The target is a DUF6970 domain-containing protein from Hymenobacter.

Target sequence: MKRTLTLIMLGTLGLNACKKDEVTEDIPGCITQEVEAFTVNSTCKTTGLTTGASVKQYRFQNDLVYVFDEGSCQAGFSLVYNQKCEGIGSLGGFAGSTKINGESFSKAEFMRTIWQN

Starting binder sequence: DEQALEYYARHAEKAVKGLEKQGDKDQVLNVYYYVQFLLKQVEAQGKDTSFHRRIKRRFRRYLRRLERAYKRLEAA

In silico complex, binder last:
């Protein structure tokens, strides 16, 4: 009886943890691992005329996605990952791709830069 | 450097796998040209080690998967 009521009152801890994860900490561990590998292997740096490699978070089609942009000195190819670290499409590159899942990525909402070279 | 090549091969694999689920012809072409670019860079190094042969074989396998995906999308 006593223990049951206490656990109900502690239910807010779960809600706070979920809220904190979505508001303040929202980068999946597999994305963090990919960023670490990307930063080690990416050499394209931002200069006056060169756009360097970067990893940026966007909201697209009601999901959070991650654009791993190799920068202008490396073909200009970007791979887009979802929250499960699955590649869902590419942007730029030799074909000049602008659409992910049939929709223009220009509609994506920029959220934050995770890493910039 | 072998670490970088292994990374790019893994990176390319994730791009290829994503297209198997939701690719369109433009996406398949973009990834095809990217993998072709990587393969040409490895070939330009001119090395003939077991690692380089394996990595080239891996990239060629991705190109074949992308070719099959493109033909499927043409038939649709």
């Amino acid at each position: 009886m006593k223990r049951t009521l206490t656990l109900i009152m502690l239910g807010t801890l779960g809600l706070n943890a979920c809220k904190k994860d979505e508001v303040t900490e929202d980068i999946p561990g597999c994305i963090t691992q990919e960023v670490e590998a990307f930063t080690v292997n990416s050499t394209c740096k931002t200069t006056g005329l060169t756009t360097g490699a970067s990893v940026k978070q966007y909201r697209f089609q009601n999901d959070l996605v991650y654009v791993f942009d190799e920068g202008s000195c490396q073909a200009g190819f970007s791979l887009v990952y979802n929250q499960k670290c699955e590649g869902i499409g590419s942007l730029g590159g030799f074909a000049g791709s602008t659409k992910i899942n049939g929709e223009s990525f220009s509609k994506a909402e920029f959220m934050r830069t995770i890493w910039q070279n | 450097d072998e670490q970088a090549l292994e990374y790019y091969a893994r990176h390319a694999e994730k791009a290829v796998k994503g297209l198997e689920k939701q690719g369109d012809k433009d996406q398949v072409l973009n990834v095809y040209y990217y993998v072709q670019f990587l393969l040409k860079q490895v070939e330009a190094q001119g090395k003939d080690t077991s690692f380089h042969r394996r990595i080239k074989r891996r990239f060629r396998r991705y190109l074949r998967r992308l070719e099959r995906a493109y033909k499927r999308l043409e038939a649709a």

All structures and outcomes here are model predictions, not laboratory measurements.

## Gln3 and Lys14

What happens on changing glutamine 3 to asparagine and lysine 14 to arginine in the binder's first helix? Predicted binding is weaker than for the starting design, which remains the current lead. Asn3 only grazes the target, as glutamine did, and Arg14 keeps the salt bridge to target Glu34 and the packing against Tyr81. These contacts don't explain the drop.

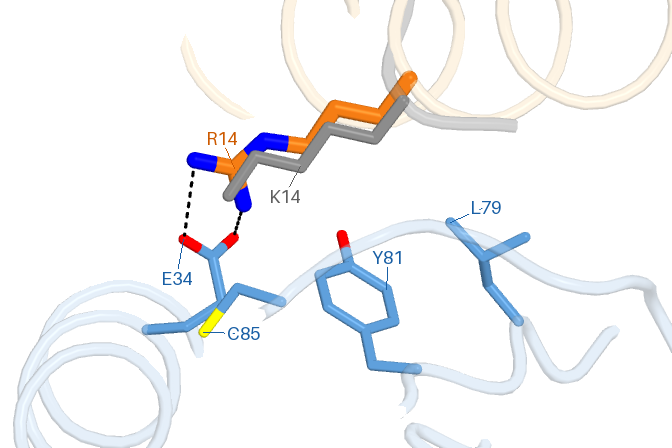
Lysine 14 to arginine near target Glu34 and Tyr81, with the old side chain gray, the new one orange and target residues blue. In every panel, a dashed line is a polar contact in that particular model; the description keeps to bonds found in a majority of the models.

## Lys14, Gln22, Tyr33 and Tyr34

How about lysine 14 to serine, glutamine 22 to leucine, tyrosine 33 to glutamate and tyrosine 34 to leucine? This candidate is predicted to bind far worse and cannot be placed reliably. In the current lead, the two second-helix tyrosines cover target Phe94 and Phe77, and Tyr34 hydrogen-bonds to Glu70. Losing both rings may hurt, though no replacement is isolated.

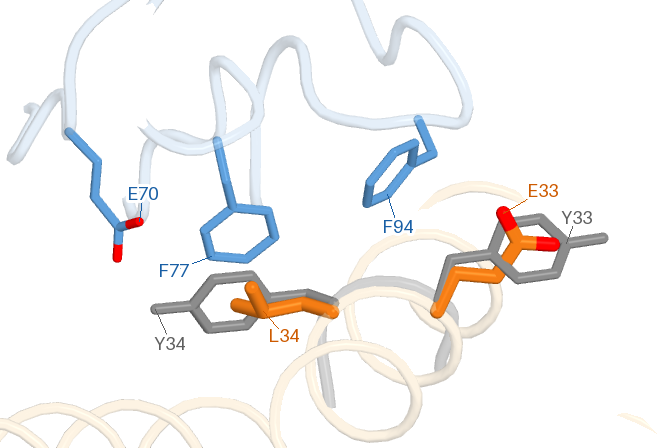
Tyrosine 33 to glutamate and tyrosine 34 to leucine, overlaid on the earlier pose near target Glu70, Phe77 and Phe94.

## Lys21, Gln22, Asn30 and Phe37

What comes of lysine 21 to arginine, glutamine 22 to isoleucine, asparagine 30 to serine and phenylalanine 37 to threonine? The combination underperforms in silico, and its placement is uncertain. One possible cause lies in the second helix, where Asn30 hydrogen-bonds to target Ser90, Ser97 and the backbone of Gly92 and Ala95. Serine may be too short to span that network.

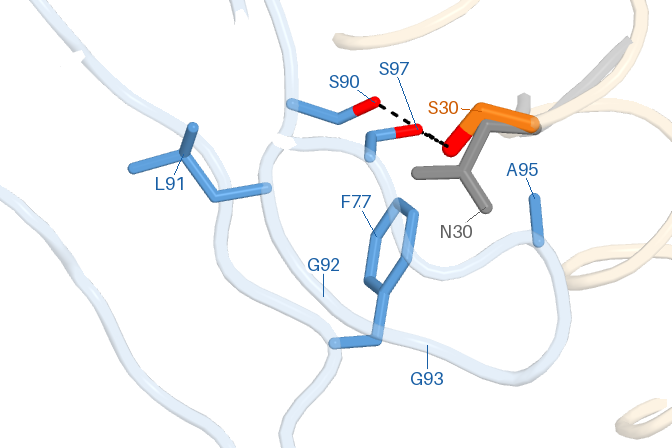
Asparagine 30 to serine among target Ser90, Gly92, Ala95 and Ser97.

## Ala4

What does alanine 4 to leucine do in the first helix? It weakens predicted binding. Leucine rests against target Asn41, which alanine only brushed, but a greasy side chain may be a poor partner for that polar amide.

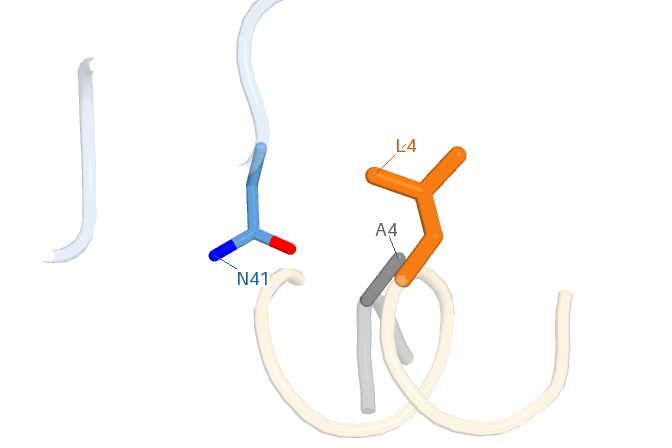
Alanine 4 to leucine beside target Asn41.

## Ala15 and Gln27

How do alanine 15 to leucine and glutamine 27 to valine fare? The pair is predicted to bind worse, with no dependable pose. Leucine may crowd target Leu79, where Ala15 sits. In the second helix, valine's side chain cannot reproduce glutamine's hydrogen bonding to target Ser90 and the Lys99 backbone. Either could be responsible.

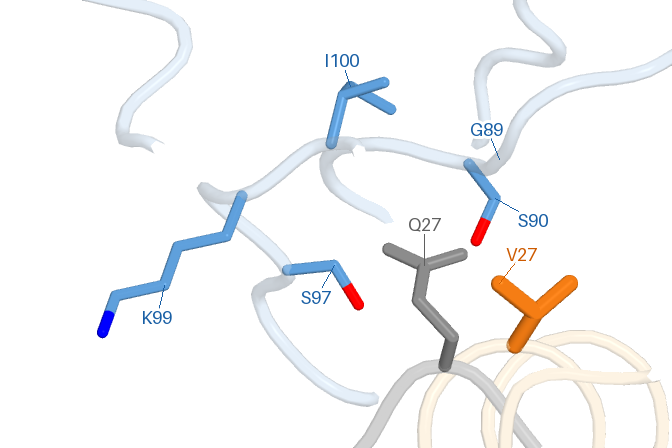
Glutamine 27 to valine near target Gly89, Ser90 and Lys99.

## Ala15

And alanine 15 to lysine alone? Predicted binding is much weaker, and the model finds no convincing arrangement. Alanine's methyl group lies against hydrophobic target Leu79, a spot probably ill suited to a long, charged side chain.

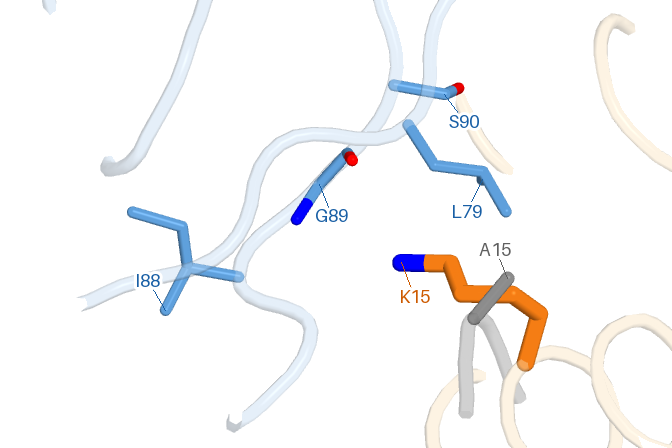
Alanine 15 to lysine near target Leu79 and Ile88.

## Arg10 and Tyr34

What follows from arginine 10 to lysine with tyrosine 34 to aspartate? The candidate underperforms badly in silico, leaving its pose unresolved. Lysine could in principle keep the salt bridge to target Glu34. Aspartate is the likelier problem, since it removes a ring from target Phe77 and would bring negative charge toward Glu70.

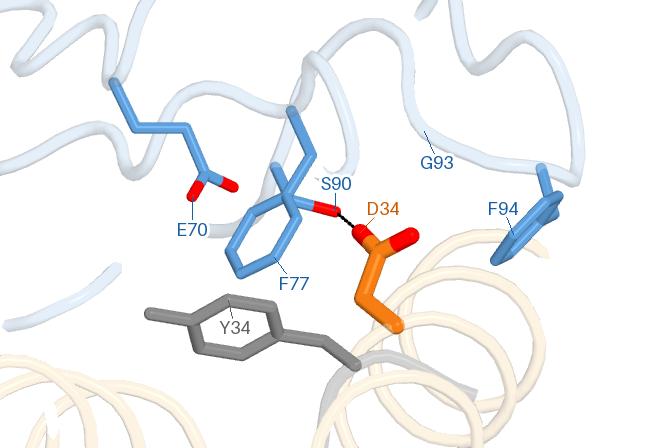
Tyrosine 34 to aspartate near target Glu70 and Phe77.

## Gln22 and Asp26

What about glutamine 22 to proline and aspartate 26 to glutamate? Predicted binding is much stronger, and this becomes the current lead. In the binder's loop, Pro22 gives up glutamine's packing and backbone hydrogen bond with target Ile88, while Glu26, in the second helix, only skims target Ala95 through Thr98.

Elsewhere, binder Asn30 gains a hydrogen bond to the target's Phe94 backbone, and binder Phe37 meets target Ala75. Proline may stiffen the loop and help seat the helix, but the two replacements' effects cannot be separated.

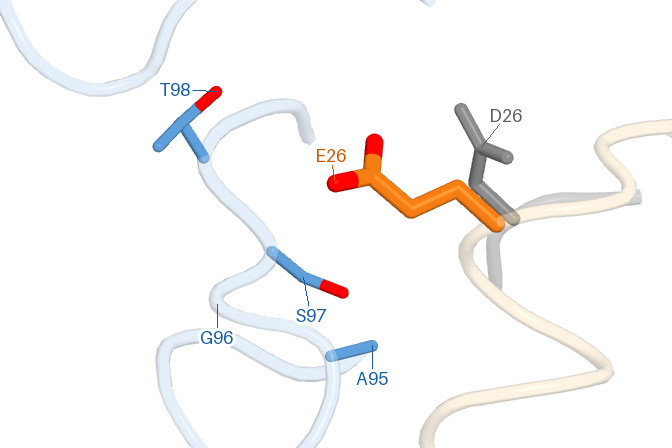
Aspartate 26 to glutamate alongside target Ala95, Gly96, Ser97 and Thr98.

## His11

What is the effect of histidine 11 to tryptophan in the first helix? The candidate is predicted to bind far worse. Histidine leans on target Leu79, and tryptophan adds Phe38, Phe68 and Phe77, so lost packing is no explanation. Perhaps the bulky ring disturbs the surrounding fit.

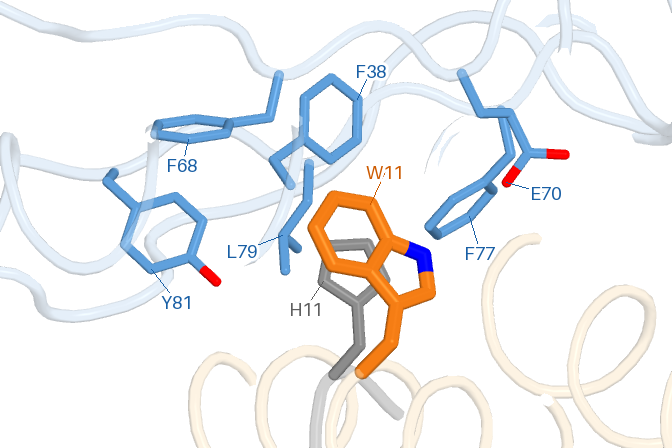
Histidine 11 to tryptophan among target Phe38, Phe68, Phe77 and Leu79.

## Ala4, Lys14, Gln27 and Tyr33

How does the binder take alanine 4 to isoleucine, lysine 14 to arginine, glutamine 27 to glutamate and tyrosine 33 to histidine? It underperforms heavily in silico, without a trustworthy pose. Among several possible causes, glutamate lacks the hydrogen-bond donor that Gln27 offers near target Ser90 and Lys99, and histidine offers target Phe94 less hydrophobic surface.

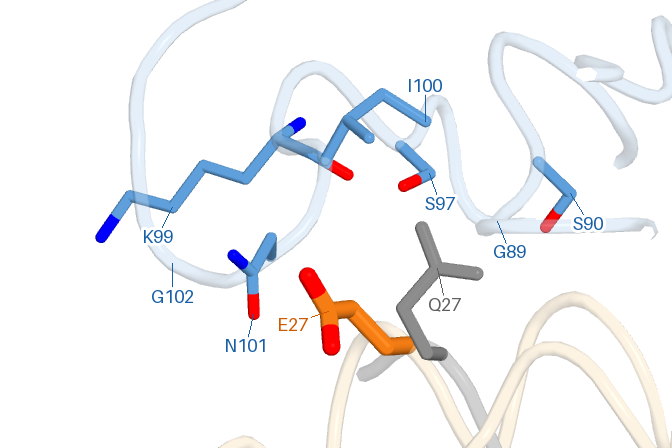
Glutamine 27 to glutamate near target Gly89, Ser90 and Lys99.

## Glu26 and Gln27

Where do glutamate 26 to glutamine and glutamine 27 to methionine leave things? Predicted binding is far weaker, and the geometry is uncertain. Glu26 has only glancing contacts, so suspicion falls on methionine, which cannot replace the amide's hydrogen bonds around target Ser90.

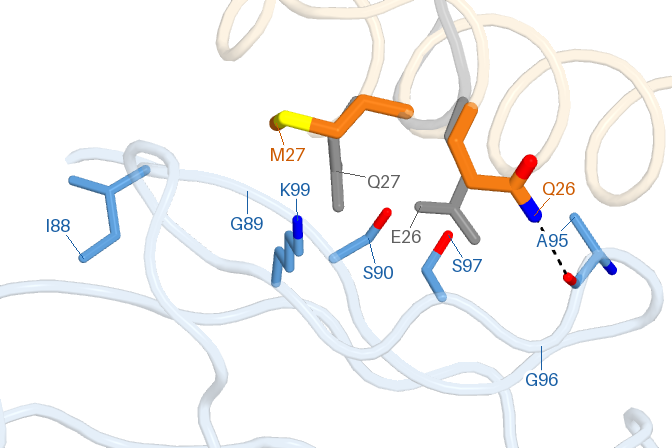
Glutamate 26 to glutamine and glutamine 27 to methionine near target Ser90, Ser97 and Lys99.

## Ala4 again

Does alanine 4 to tyrosine make a difference? Predicted binding is about the same, and alanine stays. The ring merely brushes target Asn41 and Gln74, apparently adding little at this edge of the interface.

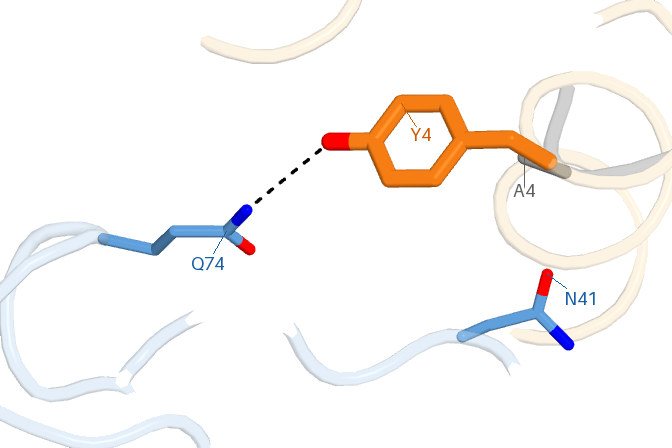
Alanine 4 to tyrosine near target Asn41 and Gln74.

## Gln41 and Ala44

What of glutamine 41 to alanine and alanine 44 to lysine, farther along the second helix? The candidate roughly ties in silico and is not kept. Only a faint contact between Gln41 and target Gln74 is lost, and neither residue at position 44 engages the target steadily.

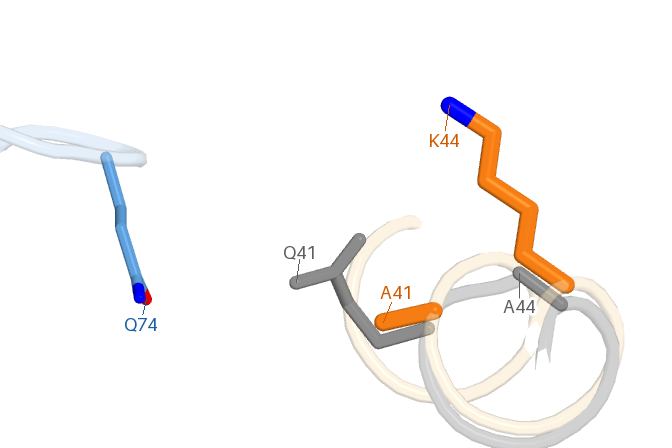
Glutamine 41 to alanine and alanine 44 to lysine, with target Gln74.

## His11 again

How does histidine 11 to arginine fare? It outperforms the current lead in silico and takes its place. Arginine keeps the packing against target Leu79 and adds a salt bridge to Glu70 and hydrogen bonds to the backbone of Phe68 and Phe77. Binder Ala15 also gains contact with target Phe77. A flexible stem with a positive tip seems to satisfy polar groups that tryptophan did not.

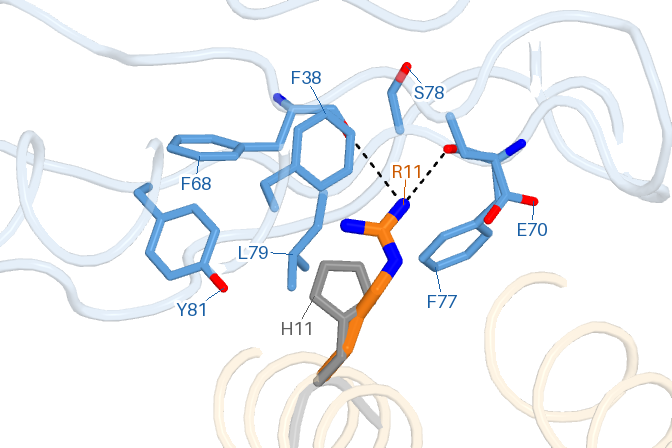
Histidine 11 to arginine among target Phe68, Glu70, Phe77 and Leu79.

## Gln41

What does glutamine 41 to lysine bring? Predicted binding is essentially unchanged, so the current lead stands. A passing contact with target Gln74 becomes a hydrogen bond, perhaps worth little because water competes for both partners.

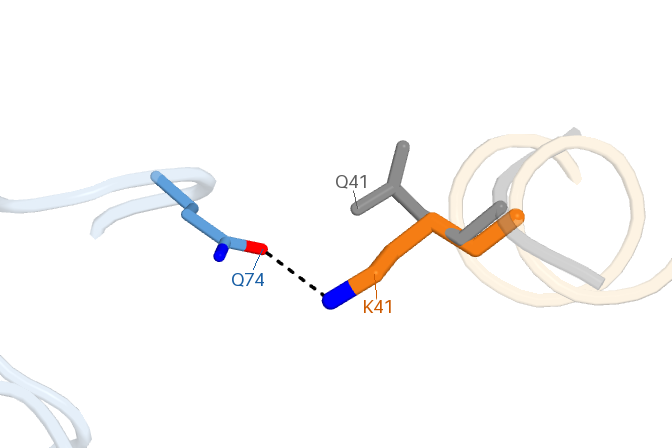
Glutamine 41 to lysine beside target Gln74.

## Lys14, Leu19, Tyr33 and Gln41

What happens with lysine 14 to aspartate, leucine 19 to alanine, tyrosine 33 to leucine and glutamine 41 to lysine? This candidate is predicted to bind better, and all four replacements are kept. Asp14 still rests against target Tyr81 and now hydrogen-bonds to it, but trades the Glu34 salt bridge for a close pair of like charges. Binder Lys21 regains its starting salt bridge to target Glu86.

Ala19, like leucine before it, makes no lasting target contact. Leu33 preserves the packing against target Phe94, and Lys41 bonds to target Gln74, which alone made little difference. The contacts don't reveal which replacement drives the gain.

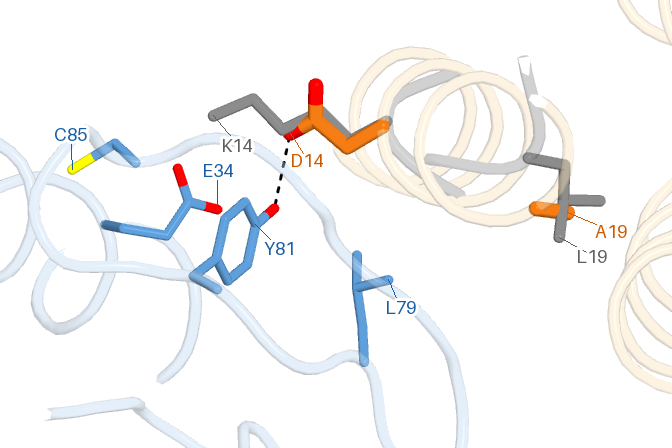
Lysine 14 to aspartate and leucine 19 to alanine, with target Glu34 and Tyr81.

## What the target wants

That last candidate is the best overall and is predicted to bind far better than the start. It carries Arg11, Asp14, Ala19, Pro22, Glu26, Leu33 and Lys41.

Final binder sequence: DEQALEYYARRAEDAVKGAEKPGDKEQVLNVYLYVQFLLKKVEAQGKDTSFHRRIKRRFRRYLRRLERAYKRLEAA

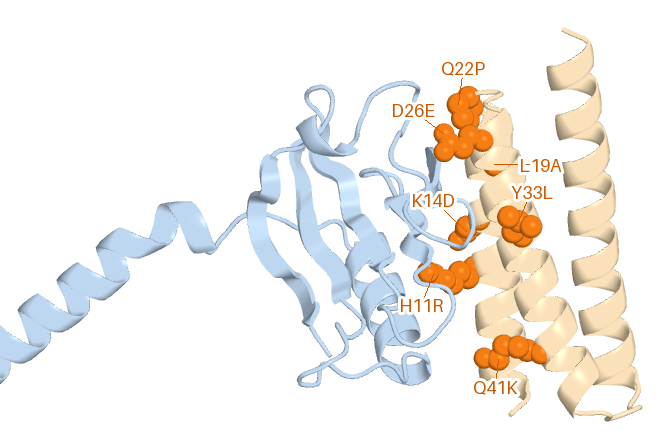
The final complex, with the target pale blue, the binder pale orange and the changed side chains as orange spheres.

On the binder's first helix, the predictions favor arginine at 11, reaching target Glu70 and nearby backbone, and a small alanine at 15 against target Leu79. Binder Tyr7 packs against target Phe38, while binder Arg10 and Lys21 pair with target Glu34 and Glu86. Position 14 need not be positive. Around the loop, Pro22 and Glu26 are favored as a pair.

On the second helix, the favored designs keep the amides of Gln27 and Asn30 for hydrogen bonds around target Ser90. They cover target Phe77 and Phe94 with hydrophobic Val31, Tyr34, Phe37 and either leucine or tyrosine at 33.

The predictions argue against leucine at binder position 4, tryptophan at 11 and lysine at 15. Replacing Gln27, Asn30, Tyr34 or Phe37 also looks risky, although that evidence comes only from combined replacements.